The target is subunit E of an archaeal V-ATPase, part of the stalk that steadies this rotary enzyme. The binding site combines loops with neighboring strands and helices, and the binder is a nanobody, numbered sequentially along its chain.

Target sequence: MSLDEVKRKIIDLANEKACEIREEAAGHSSESERKYDDNIKKMLDSGRRRYIEGAKLQKERRMGVARVEARNRHLNAKQEIINEVIDEALSRILALSDEEYLGIMERLFAAANLPECECEVQISQADAKRITVEFLKSVEKQFSKDGKKVIFTLSKTQREDIRGGFVVKVGQIEMDCSLGTLIRMRRGELEREAAQILFGGQDAA

Starting nanobody: QVQLQESGGGLVQAGGSLRLSCAVSGITFDKRVYYWYRQAPGKQRELVAIINADNAFFYADSAKGRFTISRDNTKNTVYLQMDNLKPEDTAVYYCNAANIESSYWGQGTQVTVSS

Predicted complex (target, then binder):
């Protein structure tokens, strides 16, 4: 099924962004390390005679606290970068050509396991010019070839809570087939792959 | 291995009642949407009822007011209570479990309603 192609494209776009971020970060840390070493040498020279024991203990305490705080900031920054990579992948899918985007929508409709009844389709305002009644009729024909009686109506109600894909309503039942839901279902997989690229597997857990 | 096993069908007089059961194994029961479909001889299958994980439901017009779908998460079982049965309800009834990634069907249970 072409759902795997959607997941692969999401993963590929996320990997491209992760590589770009990694290259930008690598150069930044080398300069900071040199400056830090120079400052340490100066501090040791100036403090040696008067309060050597007290300064040593205070430095060790400050370095310990600083290491914990730096690790927490590093972990938070890693998570924020992963979220940015995933959000960028979604934005790139939304920016695809109409033909490519509707191809993904066809695959989502096919994968959704919709009930064989009248289904109300709700979309975002941004998709109103792409996901049309004509497109939905073409999807109905594809279902009919498989012997499935699915009938679509395009809702007048547009959803502000989705960015791409669709929601199908049947009575009180909502079937969320939005791109955000697809990404959330596979978020763990996407996070592992992005972390592998960004962090070389050392902290990829 | 995934299995959906329907039971509770049989022969019943018009006006009578039956309760169908769909026992589910091999997949996580609690988060799926469950469907009852039926297919009479020579006709296309038709949707009867839907129940989701939050116990929201939908009934086709042919079932509304006479049939009740329910689920029991402790027994991993979906039910269809059918009351005031009519000869037109004669069909094979199928249980279906689906989400966006997968769809599984049972083998069906025969319901026959005599005049």
């Amino acid at each position: 099924m072409s759902l795997d192609e959607v997941k692969r494209k999401i993963i590929d776009l996320a990997n491209e962004k992760a590589c770009e971020i990694r290259e930008e970060a690598a150069g930044h840390s080398s300069e900071s390390e040199r400056k830090y070493d120079d400052n340490i040498k100066k501090m040791l020279d100036s403090g040696r005679r008067r309060y050597i024991e007290g300064a040593k203990l205070q430095k060790e305490r400050r370095m310990g606290v600083a290491r914990v705080e730096a690790r927490n900031r590093h972990l938070n920054a890693k998570q924020e970068i992963i979220n940015e990579v995933i959000d960028e992948a979604l934005s790139r899918i939304l920016a695809l050509s109409d033909e490519e985007y509707l191809g993904i929508m066809e695959r989502l409709f096919a994968a959704a396991n919709l009930p064989e009844c009248e289904c109300e389709v709700q979309i975002s305002q941004a998709d109103a010019k792409r996901i049309t009644v004509e497109f939905l009729k073409s999807v109905e024909k594809q279902f009919s070839k498989d012997g499935k009686k699915v009938i679509f109506t395009l809702s007048k109600t547009q959803r502000e809570d989705i960015r791409g894909g669709f929601v199908v309503k049947v009575g009180q039942i909502e079937m969320d087939c939005s791109l955000g839901t697809l990404i959330r279902m596979r978020r763990g997989e996407l996070e592992r792959e992005a972390a592998q690229i960004l962090f070389g597997g050392q902290d990829a857990a | 291995q995934v299995q959906l096993q329907e039971s509770g069908g049989g022969l019943v007089q018009a006006g009578g009642s039956l309760r169908l059961s769909c026992a589910v194994s091999g997949i996580t029961f609690d988060k799926r949407v469950y469907y009852w479909y039926r297919q009479a001889p020579g006709k296309q299958r038709e949707l009867v009822a839907i129940i989701n994980a939050d116990n929201a439901f939908f009934y086709a017009d042919s079932a509304k007011g006479r049939f009740t779908i329910s689920r029991d998460n402790t027994k991993n079982t979906v039910y269809l209570q059918m009351d005031n049965l009519k000869p037109e309800d004669t069909a094979v009834y199928y249980c279906n479990a689906a989400n966006i990634e997968s769809s599984y069907w049972g083998q069906g249970t025969q319901v026959t309603v005599s005049s």

All structures and binding effects here are computed, and none has been tested experimentally. Mutations are always in the binder, and each design is built on and compared with the running best.

Q: Would Ser103Tyr in CDR3 disrupt binding to the target?

A: Yes, predicted binding worsens. Tyrosine rests against target Asn113, as serine does. Binder Asn99 and Ser102 lose their backbone hydrogen bonds to that residue, while binder Tyr35 and Asn96 form new bonds with it. This exchange does not clearly explain the decline.

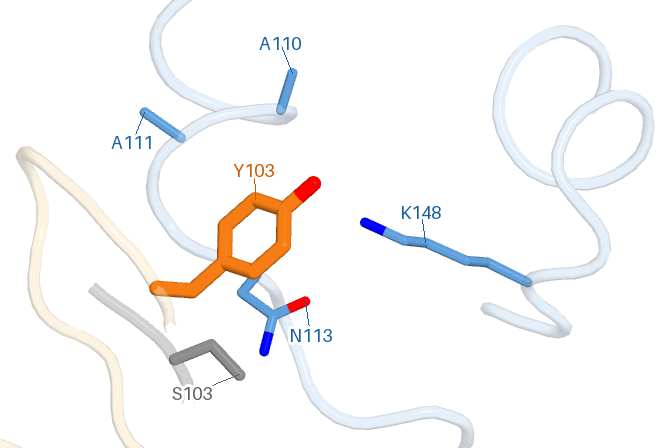
Ser103Tyr near target Ala110, Ala111, Asn113 and Lys148, with the old side chain gray, the new one orange and target residues blue. Each close-up shows one of several predicted models, with close polar atoms joined by dashes; the text follows the consensus of the predictions, so the two can differ.

Q: Does Phe58Ile/Ile100Val improve complementarity at the interface?

A: No, predicted binding is far worse. In the starting design, CDR2's Phe58 lies against target Val170, and CDR3's Ile100 against target Cys177 and Met185. Both replacements are smaller, but the variant has no reliable pose to show which matters.

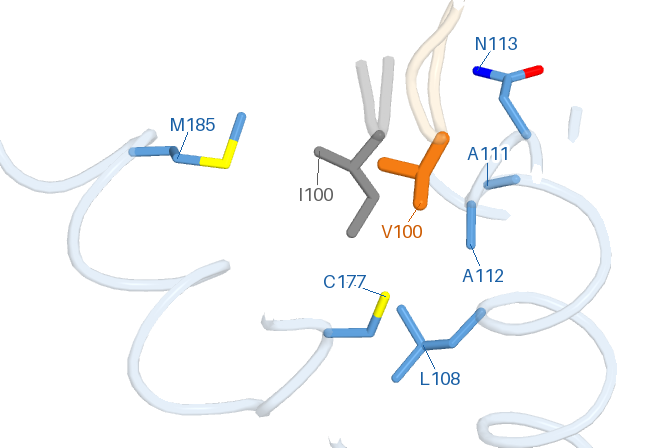
Ile100Val overlaid on the earlier pose, near target Asn113, Cys177 and Met185.

Q: Does Ala98Gly in CDR3 tend to improve or spoil binding?

A: It is predicted to improve it, and becomes the running best. Alanine presses against target Asn113, whereas glycine only grazes it. Hydrogen bonds to Asn113 shift from binder Asn99 and Ser102 to binder Tyr35 and Asn96. Ser103Tyr makes the same exchange and loses, so the benefit may instead come from glycine's extra room or flexibility.

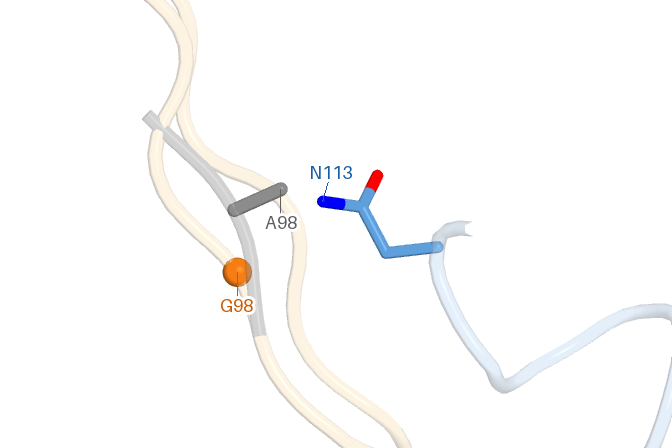
Ala98Gly beside target Asn113.

Q: True or false: Asn99Thr/Glu101Phe in CDR3 makes the nanobody a weaker binder.

A: False, it is predicted to be stronger, and both mutations carry forward. Glu101's salt bridge with target Arg186 gives way to a ring nestled among target Leu108, Ala111, Ala112, Cys177, Leu182 and Met185. Thr99 touches target Met185 more lightly than asparagine does, and the backbones of binder Ile100 and Ser102 now hydrogen-bond to target Asn113. Covering the hydrophobic patch plausibly outweighs the lost charge pair, though neither mutation is tested alone.

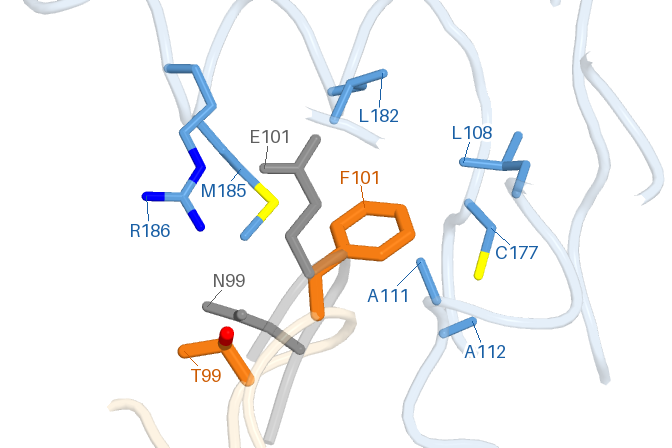
Glu101Phe and Asn99Thr near target Leu108, Ala111, Ala112, Cys177, Leu182, Met185 and Arg186.

Q: Does the Phe58Asp/Ser102Val variant still hold onto the target as well as before?

A: No, its predicted hold is far weaker, with no dependable pose. In the running best, Phe58 covers target Val170 and Gly171, and Ser102's backbone bonds to target Asn113. A charge probably suits that nonpolar surface poorly, but the valine may contribute too.

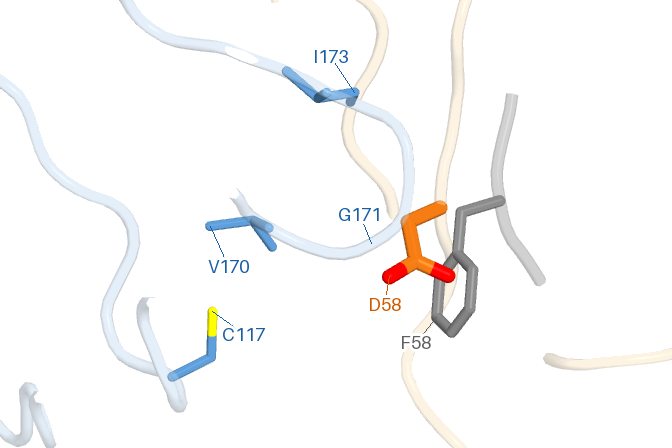
Phe58Asp near target Cys117, Val170, Gly171 and Ile173.

Q: Would Phe58Met/Gly98Ala/Ser102Asn/Ser103Asp disrupt binding?

A: Yes, predicted binding falls sharply, and the pose is uncertain. The design removes the ring over target Val170, undoes the helpful glycine, and replaces both serines that hydrogen-bond to target Asn113. No single mutation can be blamed.

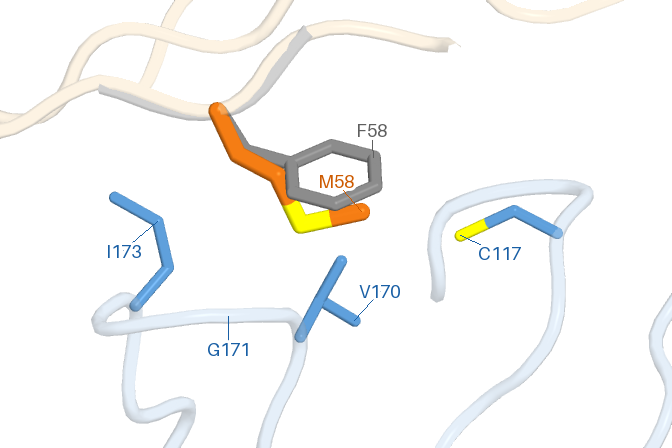
Phe58Met overlaid on the earlier pose, near target Cys117, Val170, Gly171 and Ile173.

Q: Does Tyr35Phe/Phe57Val/Phe58Leu/Ser102Thr improve the fit to the target?

A: No, modeled binding worsens. In CDR1, Phe35 keeps contact with target Pro115 and gains Met175, but lacks the hydroxyl that bonds to the target's Asn113 backbone. Leu58 retains target Val170 but loses Gly171. Position 57 still skims target Ile173, and Thr102 preserves the backbone bond. The missing hydroxyl and the smaller residue at 58 are both plausible costs.

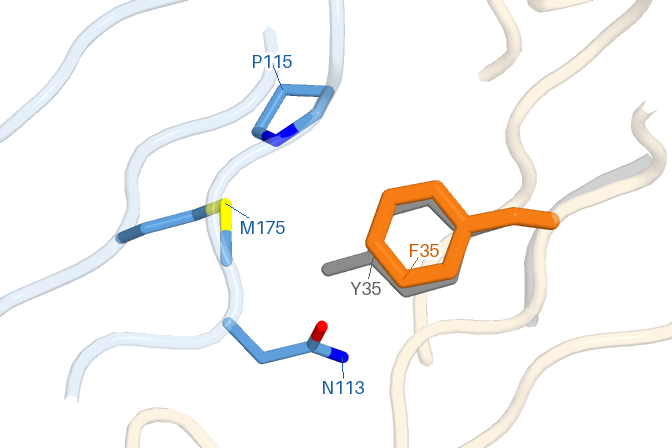
Tyr35Phe near target Asn113, Pro115 and Met175.

Q: Is Phe57Val/Gly98Arg likely to help or harm binding?

A: It is predicted to harm it greatly, leaving no credible pose. Phe57 and Gly98 only brush target Ile173 and Asn113, respectively. Since even alanine fares worse than glycine at 98, crowding by arginine is a reasonable suspicion.

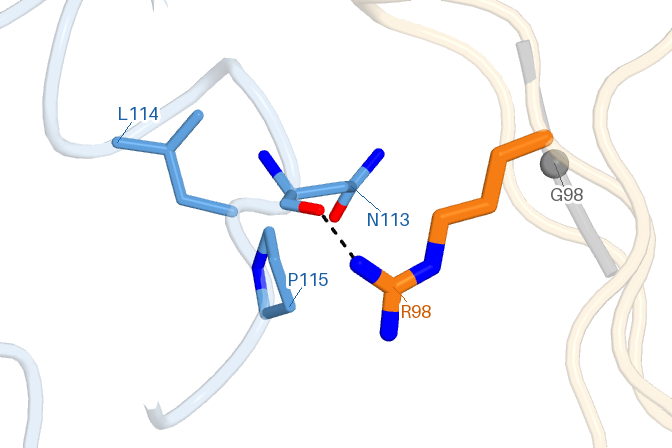
Gly98Arg near target Asn113, Leu114 and Pro115.

Q: True or false: Tyr35Trp/Phe57Thr weakens binding.

A: True, predicted binding is weaker. Tryptophan leans on target Asn113 and Met175, but gives up tyrosine's hydrogen bond and its contact with target Pro115. Position 57 stays marginal beside target Ile173, so the larger ring at 35 seems the likelier cause.

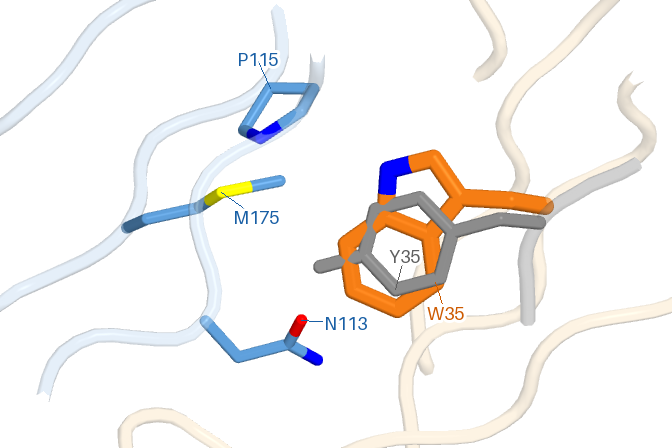
Tyr35Trp near target Asn113, Pro115 and Met175.

Q: Does the Ser102Asn variant grip the target as well as before?

A: Yes, about as well in the prediction, and the running best stays. Serine's backbone bond to target Asn113 fades to a light touch, which suggests that this bond is dispensable.

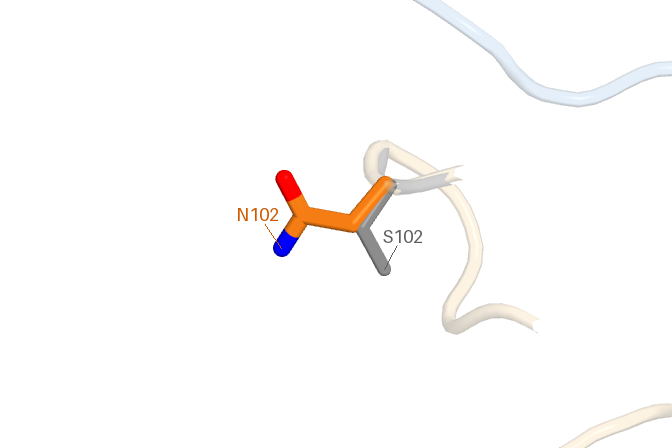
Ser102Asn, with no target residue close enough to draw.

Q: Would Tyr35Phe/Asn96Ser/Ser102Lys/Ser103Thr disrupt binding?

A: Yes, the predicted loss is large. Binder positions 35, 96 and 102 all lose their hydrogen bonds to target Asn113, although Thr103 keeps its own. Binder Phe101 also slips off target Cys177. Dismantling so much of the polar network probably hurts, but individual effects cannot be separated.

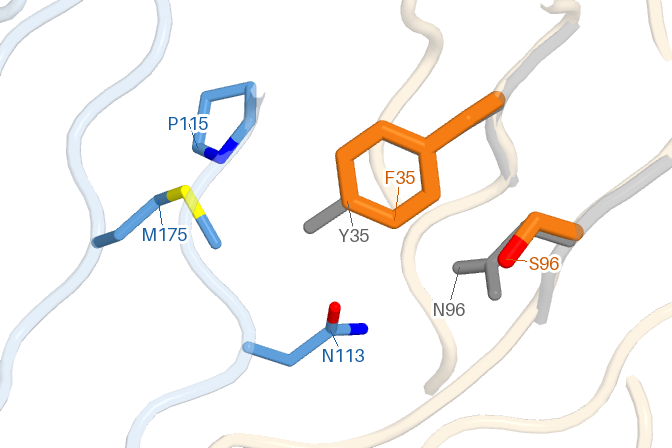
Tyr35Phe and Asn96Ser near target Asn113, Pro115 and Met175.

Q: Does Asn96Phe in CDR3 make the interface more complementary?

A: No, computed binding is far worse. The ring touches target Asn113 but cannot replace asparagine's hydrogen bond. Binder Tyr35 and Ile100 lose their bonds to Asn113 as well, suggesting that bulk here unsettles the surrounding network.

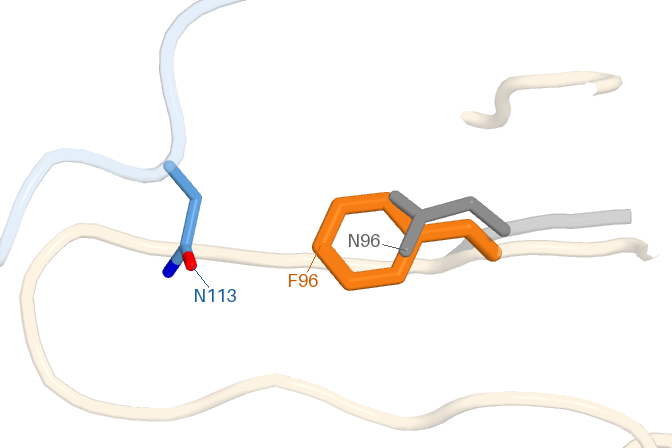
Asn96Phe beside target Asn113.

Q: Does Val33Ile/Phe57Gln/Phe58Tyr/Ile100Val tend to improve or spoil binding?

A: It is predicted to improve it, and all four mutations enter the running best. CDR1's longer Ile33 reaches target Met175, where valine makes no steady contact. Val100 also gains Met175, while keeping target Asp176, Cys177 and the backbone bond to Asn113. Tyr58 holds target Val170 but loses Gly171, and Gln57 remains peripheral. Better coverage of Met175 may explain the gain, though no mutation is isolated. Ile100Val also appears in an earlier losing design, so it is evidently tolerable in at least some settings.

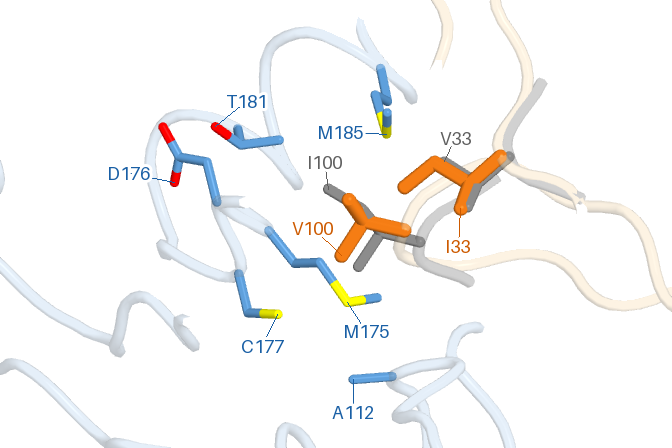
Ile100Val and Val33Ile near target Met175, Asp176, Cys177 and Met185.

Q: True or false: Ile33Phe/Asn52Val/Ala56Val/Tyr58Phe yields a weaker binder.

A: True, it is predicted to be much weaker, and no trustworthy pose emerges. In the running best, Ile33 meets target Met175, Tyr58 meets Val170, and CDR2's Asn52 and Ala56 skirt target Ile173. Phe58 works in earlier designs, so suspicion falls more on the changes at 33, 52 and 56.

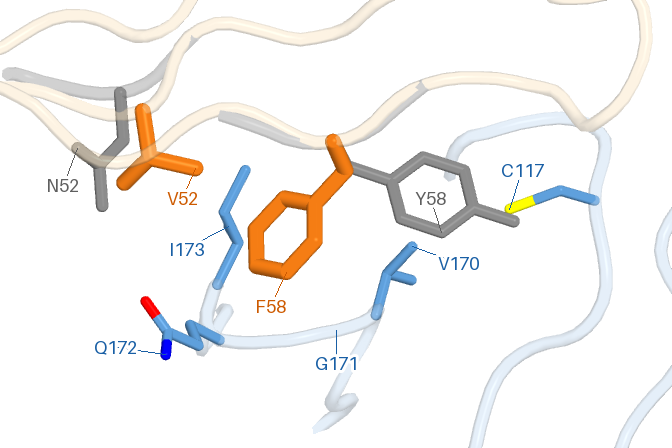
Tyr58Phe and Asn52Val overlaid on the earlier pose, near target Val170, Gly171, Gln172 and Ile173.

Q: Does the Ile50Leu variant, altered in CDR2, hold on as well as before?

A: Yes, predicted binding is about the same, and the mutation is not kept. Leucine loses target Pro115 but stays against Ile173, apparently enough for a similarly sized hydrophobic residue.

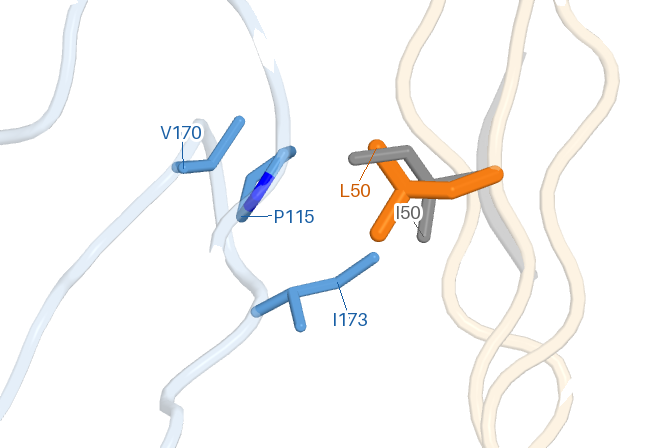
Ile50Leu near target Pro115, Val170 and Ile173.

The best design overall carries Val33Ile/Phe57Gln/Phe58Tyr/Ala98Gly/Asn99Thr/Ile100Val/Glu101Phe. It has a confidently modeled interface and is predicted to bind far better than the start.

Final nanobody: QVQLQESGGGLVQAGGSLRLSCAVSGITFDKRIYYWYRQAPGKQRELVAIINADNAQYYADSAKGRFTISRDNTKNTVYLQMDNLKPEDTAVYYCNAGTVFSSYWGQGTQVTVSS

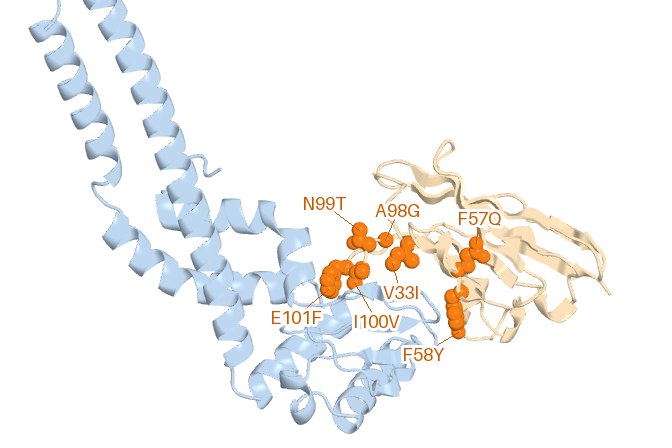
The final complex, with the target pale blue, the binder pale orange and side chains that differ from the start as orange spheres.

The predictions favor a binder that surrounds target Asn113 with hydrogen bonds and covers the hydrophobic surfaces nearby. Binder Tyr35, Asn96, Ser103 and the backbone at 100 supply those bonds, with glycine preferred at 98. Binder Phe101 fills the patch around target Leu108, Leu182 and Met185, Ile33 and Val100 cover target Met175, and isoleucine or leucine at 50 suits target Ile173. An aromatic ring at 58 appears best against target Val170. The framework contacts, including those of binder Tyr37 and Arg45 with target Glu116, persist but are never varied.

The predictions argue against bulky residues at 96, 98 and 103. They also disfavor replacing Tyr35 or removing the ring at 58, although that evidence comes only from combined mutations.